# Side-chain recognition between a minibinder and GPP34

The target was Golgi phosphoprotein 3 GPP34, from Micromonosporaceae.

Target sequence: MTSLSLAEELVLLSYDDSGTATVASPELDYAVAGAVLCDLAVGGQISIDADGRVSADDVPDSGYVPDSGYVPDSDPGRGQGRKLLDRARTRIQAEPGRATRDWVVDLSHGVVDEVLGGLVASGVLRRERDRVLWVLPRTRFAPPDGVEPPAETATRRRLAAAERGAGPVGPRTAALACLLNALDVPDTGAAQPLDAQRHPSAVLGPAAWPIAATTDVVDGYRATVARGVFTATDVATGS

Starting minibinder sequence: MDNISFEDLIEYIKRLGYPFERLEDADGNLSVVVDMPDPATGEMHTWRLDHYIDDDGNHKYDIYRVR

Predicted complex (target, then binder):
């Protein structure tokens, strides 16, 4: 069983069963960058100061900082997902004192493609090419046997259990729920989506500040798009 | 055609008869939302096609399933 980073979990849940994205760029890219920051923060590898500036901590490769009575239900693992986390930490270490929102934007560049490439390299997804409308090339990322990957199923069960109150909600699960909600990802496996309004800072713990910055970046982008001027719309029906 | 302009794509969608709506954001970026079948499954879905120009000046589209 492959252990998944938050970025990998988010990407899997953001692609439909046929292997097409259900969330547009750049919102997905921002959220995946936020997931990277969440994993680093929960793992104790980065922190912020009172002014919101990010630094890499001296703490070695720790996947979890325990709180009283909670055992994490997933771990970012040591495979392809770990490489992305390590590279992001190295970048943060080289440029201390930058604001969190700047890191969300900077880490977002190419990050979804990198996560997908890692999932393909590990055999979780297969890259397939076809054409839409017979003219537009499309790349799909679908499981090899057409069956939901077991790791994705495990993630959906974790989210559903948290929604039902089947135990304390850990910071990684809370963070994932907040990111899915910020993107309006459909069919996440919970009866109702978890959101940041139902998960106070204490539940998010070390993930609270990356989530706040990430949702601000996503919401800010969406507000810009919502203010766009719609030109005259051509609408056609039929076949 | 790998290099179909946005206006040519709109005319093509019209000729195929699929329902669509064109959109423009604050930066002038163009998109079309179109109801068409998934070529892999044949099932009708709603798709968003986001236009951009690549580094070589070619018209390209990012394709998303909306519903």
């Amino acid at each position: 069983m492959t252990s998944l980073s938050l970025a990998e979990e988010l990407v899997l849940l953001s692609y439909d069963d046929s292997g097409t994205a259900t969330v547009a760029s750049p919102e997905l890219d921002y959220a995946v960058a936020g997931a990277v920051l969440c994993d680093l923060a929960v793992g104790g590898q980065i922190s912020i100061d009172a002014d919101g500036r990010v630094s890499a901590d001296d703490v070695p490769d720790s996947g979890y900082v325990p709180d009283s009575g909670y055992v994490p239900d997933s771990d970012p693992g040591r495979g392809q997902g770990r490489k992305l986390l390590d590279r992001a930490r190295t970048r943060i270490q080289a440029e201390p004192g930058r604001a969190t929102r700047d890191w969300v934007v900077d880490l977002s560049h190419g990050v979804v493609d990198e996560v997908l490439g890692g999932l393909v390299a590990s055999g979780v997804l297969r890259r397939e090419r076809d054409r839409v409308l017979w003219v537009l090339p499309r790349t799909r990322f679908a499981p090899p046997d057409g069956v939901e990957p077991p790791a994705e199923t495990a993630t959906r069960r974790r989210l559903a259990a948290a929604e039902r109150g089947a135990g304390p909600v850990g910071p990684r699960t809370a963070a994932l729920a907040c990111l899915l909600n910020a993107l309006d990802v459909p069919d996440t496996g919970a009866a109702q989506p978890l959101d940041a309004q139902r998960h106070p800072s204490a539940v998010l713990g070390p993930a609270a500040w990356p989530i706040a910055a990430t949702t601000d970046v996503v919401d800010g982008y969406r507000a810009t798009v919502a203010r766009g001027v719609f030109t005259a719309t051509d609408v056609a029906t039929g076949s | 055609m790998d290099n179909i302009s946005f206006e040519d794509l709109i005319e093509y969608i019209k000729r195929l008869g699929y329902p669509f709506e064109r959109l423009e954001d604050a930066d002038g970026n163009l998109s079309v939302v179109v109801d068409m079948p998934d070529p892999a499954t044949g099932e009708m879905h709603t798709w968003r096609l986001d236009h951009y120009i690549d580094d070589d000046g070619n018209h390209k589209y990012d394709i998303y399933r909306v519903r």

Every structure and outcome described here reflects how a computational model saw the interface, and none was measured in a laboratory.

## The charged patch and the Thr20 loop

The first candidate carried A40Q, in a loop of the binder. Judged against the starting sequence, its predicted hold on the target was looser. Ala40 had only grazed a charged patch made of the target's Asp130, Arg138 and Arg140. With glutamine there, the binder could not be placed reliably, so there were no new contacts to interpret. The longer side chain may have lacked room, and alanine was kept.

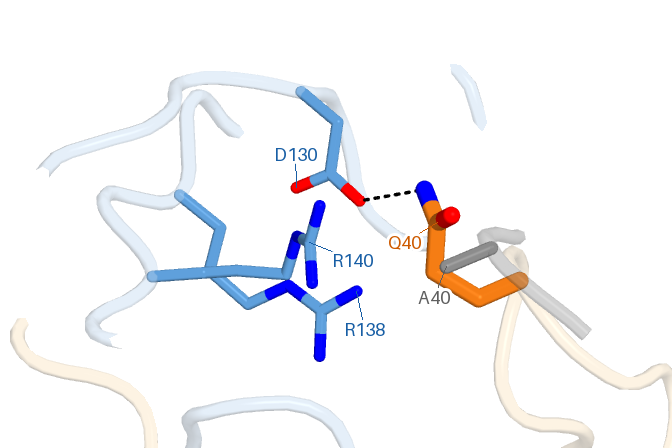
A40Q beside target Asp130, Arg138 and Arg140, with the old side chain in gray, the new one in orange and the target's residues in blue. Dashes in these pictures mark polar contacts in a single prediction; a bond that most other predictions lack is treated as absent in the text.

The W47F candidate, altered in the binder's third strand, was predicted to bind far more strongly. Trp47 had rested against target Thr20, whereas the smaller phenylalanine only brushed Thr20 and Arg138, and binder Ala40 now settled against target Arg140. One reading is that the bulky indole had held the surfaces apart, and a single ring let the neighbouring loop seat more closely. This candidate became the parent sequence.

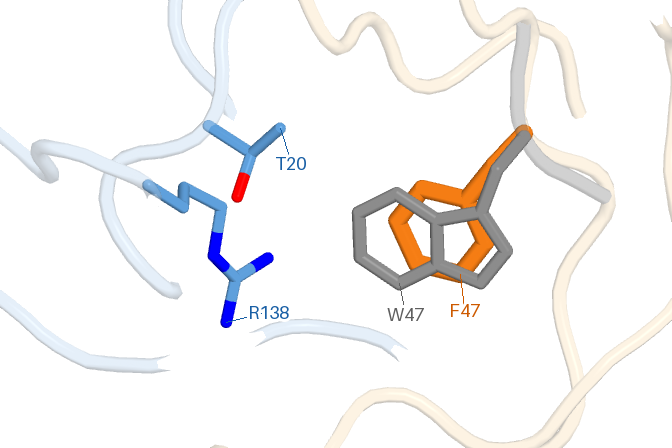
W47F with target Thr20 and Arg138.

With Y64F, in the fourth strand, the modelled grip neither tightened nor loosened. Both rings lay against the target's Ala21, Val23 and Ala24, but phenylalanine lacked the hydroxyl that had hydrogen-bonded to the backbone of Ser25. The ring therefore seemed to matter more than the bond, perhaps because water could satisfy that backbone just as well. Tyr64 stayed.

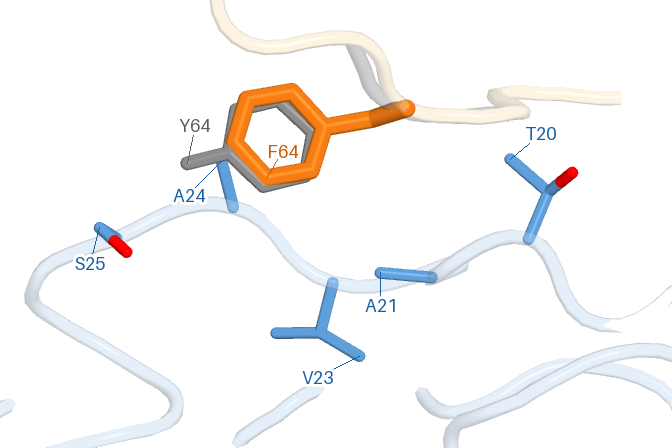
Y64F with target Thr20, Ala21, Val23, Ala24 and Ser25.

For the A40E candidate, predicted affinity relative to the parent sequence fell steeply. Ala40 had been lying against target Arg140, which might have seemed a natural partner for glutamate, yet no dependable bound arrangement emerged. Since neutral glutamine had also done poorly, size was a plausible cause, possibly compounded by repulsion from target Asp130. The mutation was discarded.

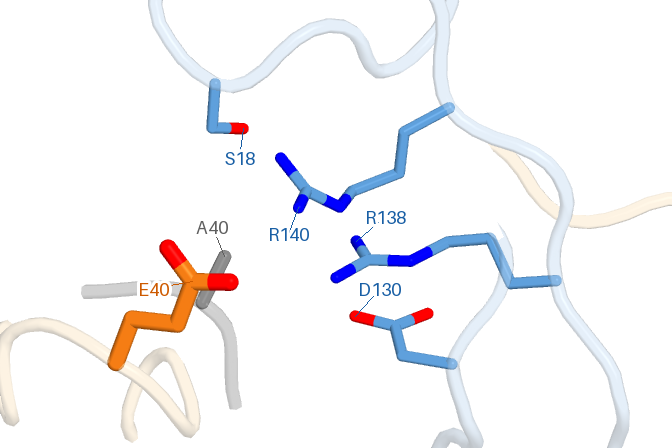
A40E laid onto the pose of the parent sequence, with target Ser18, Asp130, Arg138 and Arg140.

## The stretch from Thr224 to Phe230

When the binder took on E24H, in its first strand, its engagement with the target was predicted to be preserved. Glu24 had skimmed the target's Gly228, Val229 and Phe230. Histidine made a hydrogen bond to the Val229 backbone and leaned on Phe230, but the closer contact brought no evident benefit, possibly because ordering a target loop has a cost of its own. Glu24 was retained.

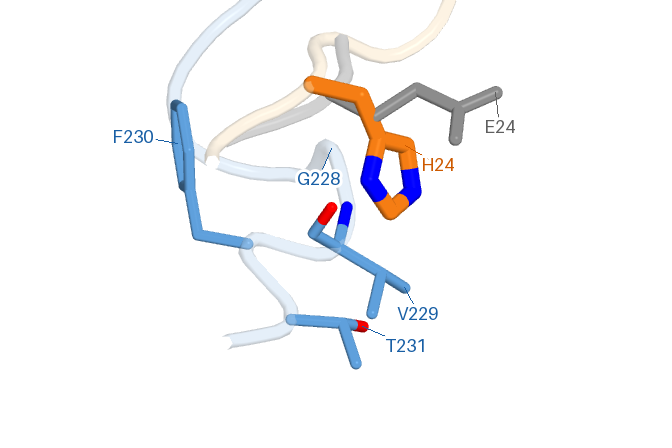
E24H with target Gly228, Val229, Phe230 and Thr231.

After D27F, in a binder loop, the design showed a computed gain in affinity over the parent sequence. Asp27 had had no lasting partner, while phenylalanine reached Thr224 in a target helix. Binder Arg22 also came against target Asp234 and formed a hydrogen bond with it, backbone to backbone. The gain plausibly came from exchanging a charge that prefers water for a ring that could bury nonpolar surface. D27F was carried forward alongside W47F.

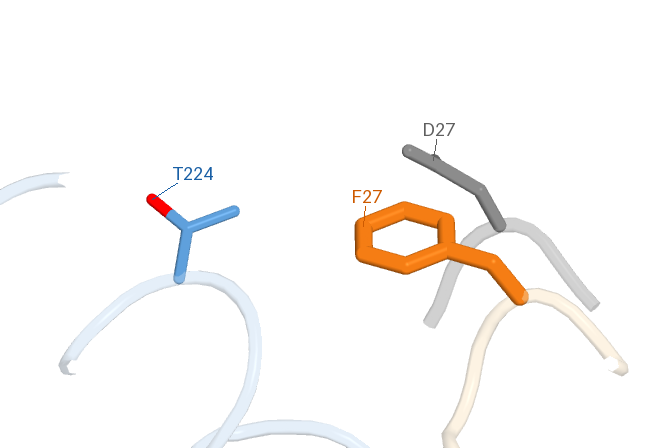
D27F with target Thr224.

## The binder's helix and first two strands

The next mutation, R15E, reversed a charge on the binder's helix. Against the parent sequence, the predicted hold was neither firmer nor looser. Neither side chain made persistent contact with the target. Elsewhere, binder Phe20 and Arg22 lost their backbone hydrogen bonds to target Ala236 and Asp234, and binder Glu21 parted from target Val235, which suggested that these contacts near the end of the target chain contributed little. Arg15 remained.

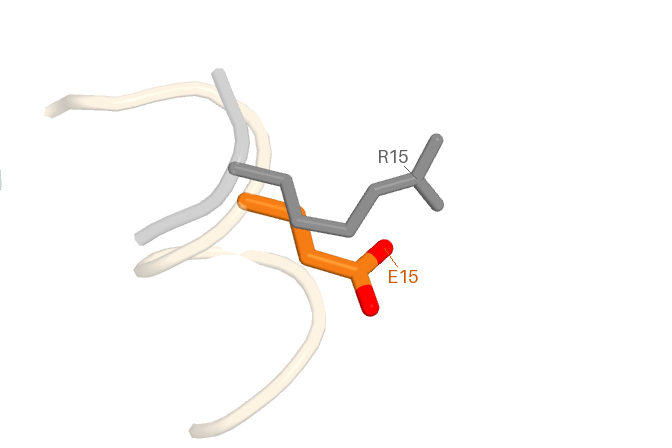
R15E, with no target residue near enough to be drawn.

The L9Y candidate, also altered in the helix, was expected to bind far less strongly. Leu9 had sat against target Leu136, and tyrosine touched both Leu133 and Leu136. Binder Ile4 also gained contact with target Val135, and binder Gly17 a backbone hydrogen bond with target Gly238. These additions did not explain the loss. A rigid ring with a polar tip may simply have fitted the greasy surface less well than leucine, which was kept.

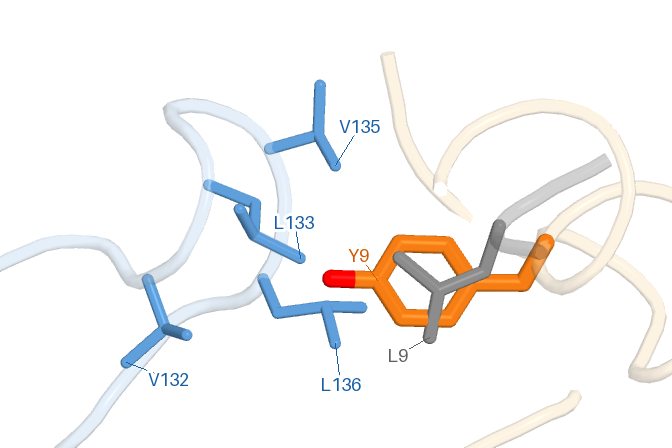
L9Y with target Val132, Leu133, Val135 and Leu136.

With L23K, in the first strand, the computed grip grew neither tighter nor looser. Leu23 had pressed on target Phe230, whereas lysine made only glancing contact with Val229 and Phe230. Binder Asp2 and Asp25 picked up contacts with target Pro137 and Val225, respectively, while binder residues 20 to 22 lost contacts along target residues 234 to 236. Either these shifts offset one another or the leucine had contributed little. The mutation was not adopted.

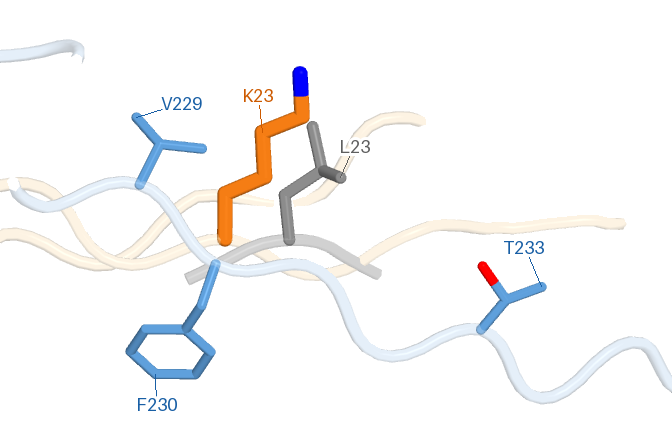
L23K with target Val229, Phe230 and Thr233.

For M36A, in the second strand, predicted affinity rose relative to the parent sequence. Methionine had touched the target's Val132 and Leu133, and alanine kept only Leu133. However, binder Tyr18 now met target Trp134 and binder Pro39 met target Asp130. Trimming the side chain apparently let this largely hydrophobic stretch of the target nestle closer. The gain came even though binder Asp38 drew near the like charge of Asp130 and binder Arg22 let go of target Asp234. M36A joined the parent sequence.

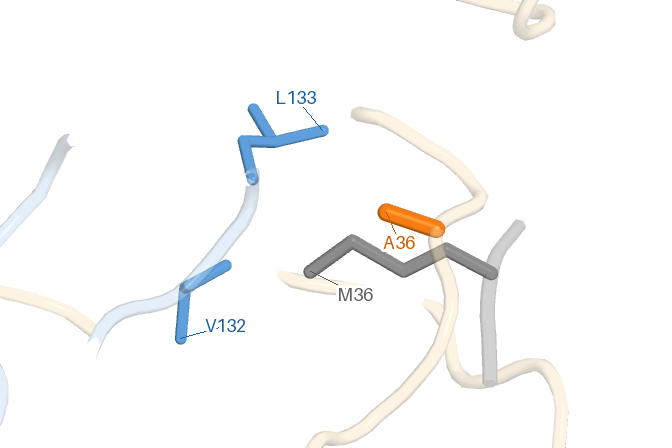
M36A with target Val132 and Leu133.

## The binder's loops and the strand beside Phe230

Once the binder took on P39D, its modelled engagement was impaired. Pro39, in the loop after the second strand, had fitted against the target's Asp130 and Arg138, but aspartate only grazed these and Arg131. Binder Asp38 moved away from Asp130 and lost its hydrogen bond to target Ser18, and binder Phe27 came off target Thr224. Losing proline's rigidity and placing an acid near Asp130 could each have unsettled the loop. Pro39 was retained.

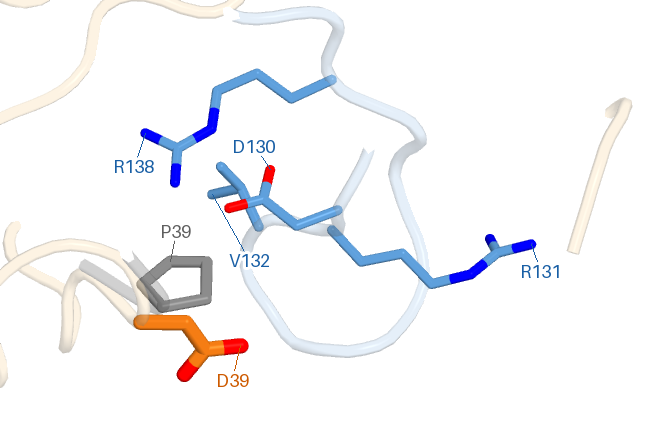
P39D with target Asp130, Arg131, Val132 and Arg138.

After L23G, the binder showed parity with the parent sequence in predicted affinity. Removing this first-strand side chain left only a faint contact with target Phe230, while binder Met1 came to lie on target Val135. Together with the lysine result, this implied that the contact between leucine and Phe230 was dispensable. The parent sequence was unchanged.

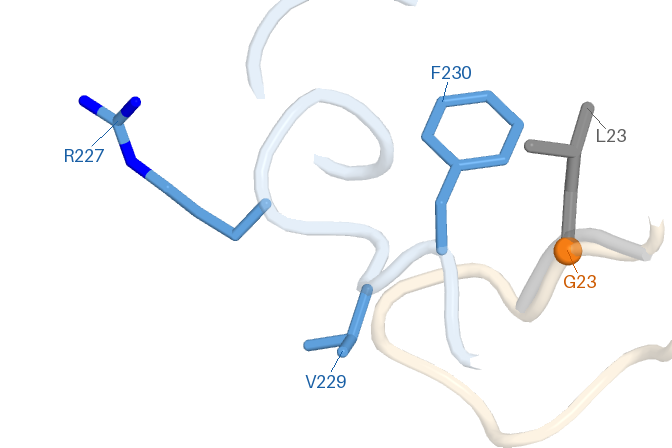
L23G with target Arg227, Val229 and Phe230.

The A26I candidate, mutated in the loop next to binder Phe27, had a computed hold no firmer and no looser than that of the parent sequence. Alanine had lightly touched the target's Thr224, Val225 and Ala226, and isoleucine formed a main-chain hydrogen bond with the backbone of Ala226. Such a bond needs no particular side chain, and the added bulk seemed to find little to bury itself against. Ala26 stayed.

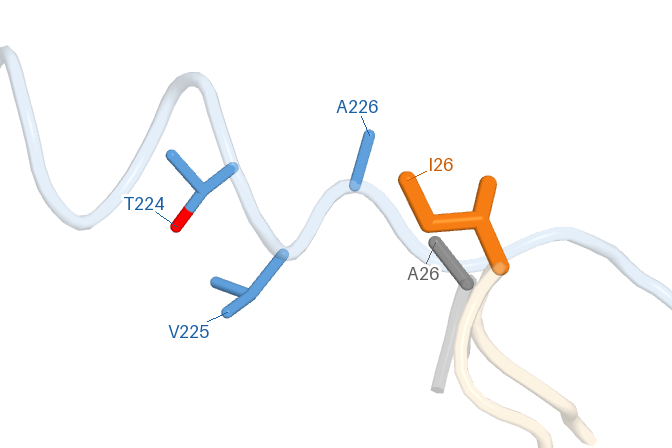
A26I with target Thr224, Val225 and Ala226.

The A40S candidate was predicted to bind about as strongly as the parent sequence. Serine rested on target Arg140 just as alanine had. Its acceptance, after the losses with glutamine and glutamate, suggested that this loop position was limited by size more than by polarity. With nothing gained, alanine was kept.

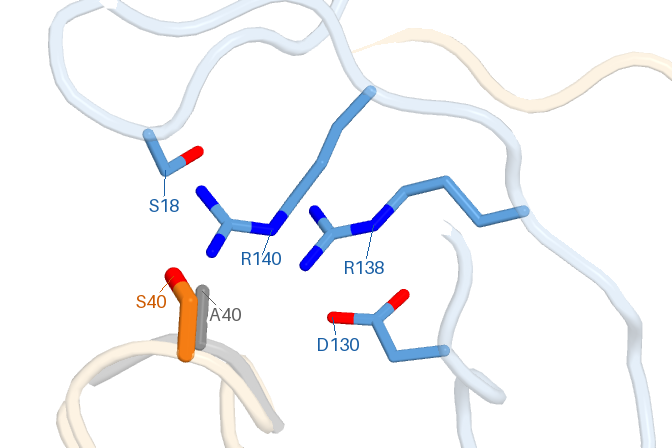
A40S with target Ser18, Asp130, Arg138 and Arg140.

With R22N, in the first strand, the expected grip neither tightened nor slackened. Arg22 by then only brushed target Thr233, whereas asparagine lay against Phe230 and paired with it through a backbone hydrogen bond. As at binder positions 23 and 24, rearranging contacts with this target loop appeared to count for little, and the mutation was set aside.

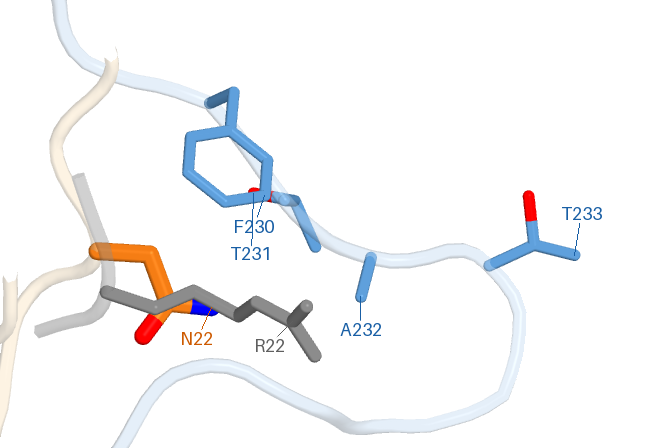
R22N with target Phe230, Thr231, Ala232 and Thr233.

For D38Q, at the end of the second strand, predicted affinity stayed level with the parent sequence. Asp38 had made a hydrogen bond to target Ser18 and a salt bridge with Arg138, while sitting close to the target's acidic Asp130. Glutamine gave up both the salt bridge and the repulsion, lay against Ser18, and hydrogen-bonded to Ser18, Thr20 and Arg138. Binder Pro39 and Phe47 gained contacts with target Arg131 and Thr20, and binder Ile63 lost its contact with target Leu136. The exchanges seemed to balance, and Asp38 remained.

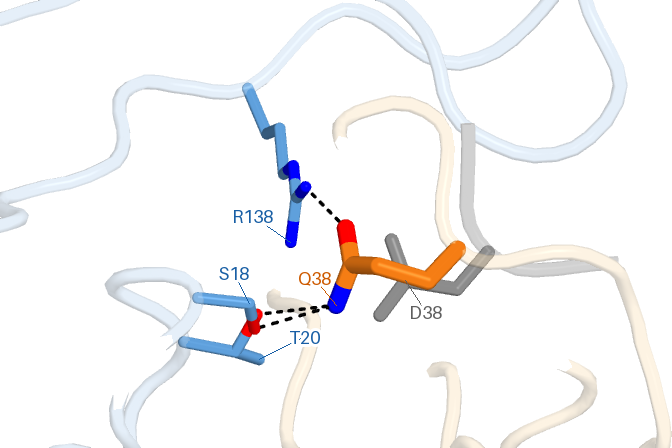
D38Q with target Ser18, Thr20 and Arg138.

## The interface as a whole

The best design combined W47F, D27F and M36A. Its interface was modelled with confidence, and it was predicted to bind far better than the starting sequence.

Final sequence: MDNISFEDLIEYIKRLGYPFERLEDAFGNLSVVVDAPDPATGEMHTFRLDHYIDDDGNHKYDIYRVR

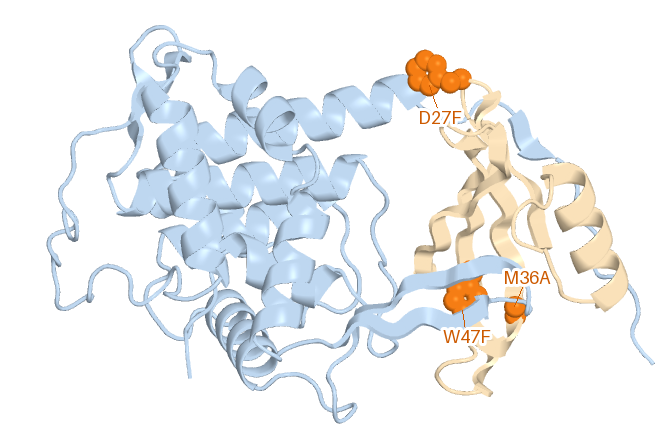
The whole final complex, with the target in pale blue, the binder in pale orange and the side chains changed by D27F, M36A and W47F as orange spheres.

The predictions favored a close-fitting nonpolar surface around the target's Val132 to Leu136. The binder supplied it with Leu9, Tyr12, Ile13 and Leu16 from the helix, Tyr18 from the following loop, and Ala36, Phe47, Leu49, Tyr61 and Ile63 from the strands. Where these were varied, the smaller residue was preferred: leucine over tyrosine at 9, alanine over methionine at 36, and phenylalanine over tryptophan at 47.

Around this core, the predictions favored phenylalanine at binder position 27, against target Thr224 and Val225, and accepted either tyrosine or phenylalanine at 64. Facing the charged patch, they favored proline at 39 and a small residue at 40, with aspartate or glutamine as a polar partner at 38. Binder Asp2 and Arg65 formed salt bridges with target Arg131 and Asp16, although their worth was not tested.

The substitutions to avoid, by these predictions, were tyrosine at 9, aspartate at 39 and long side chains such as glutamine or glutamate at 40. Binder positions 15, 22 to 24 and 26 tolerated the mutations tried without rewarding them. Overall, predicted binding appeared to depend more on how well side chains fitted than on how many contacts they made.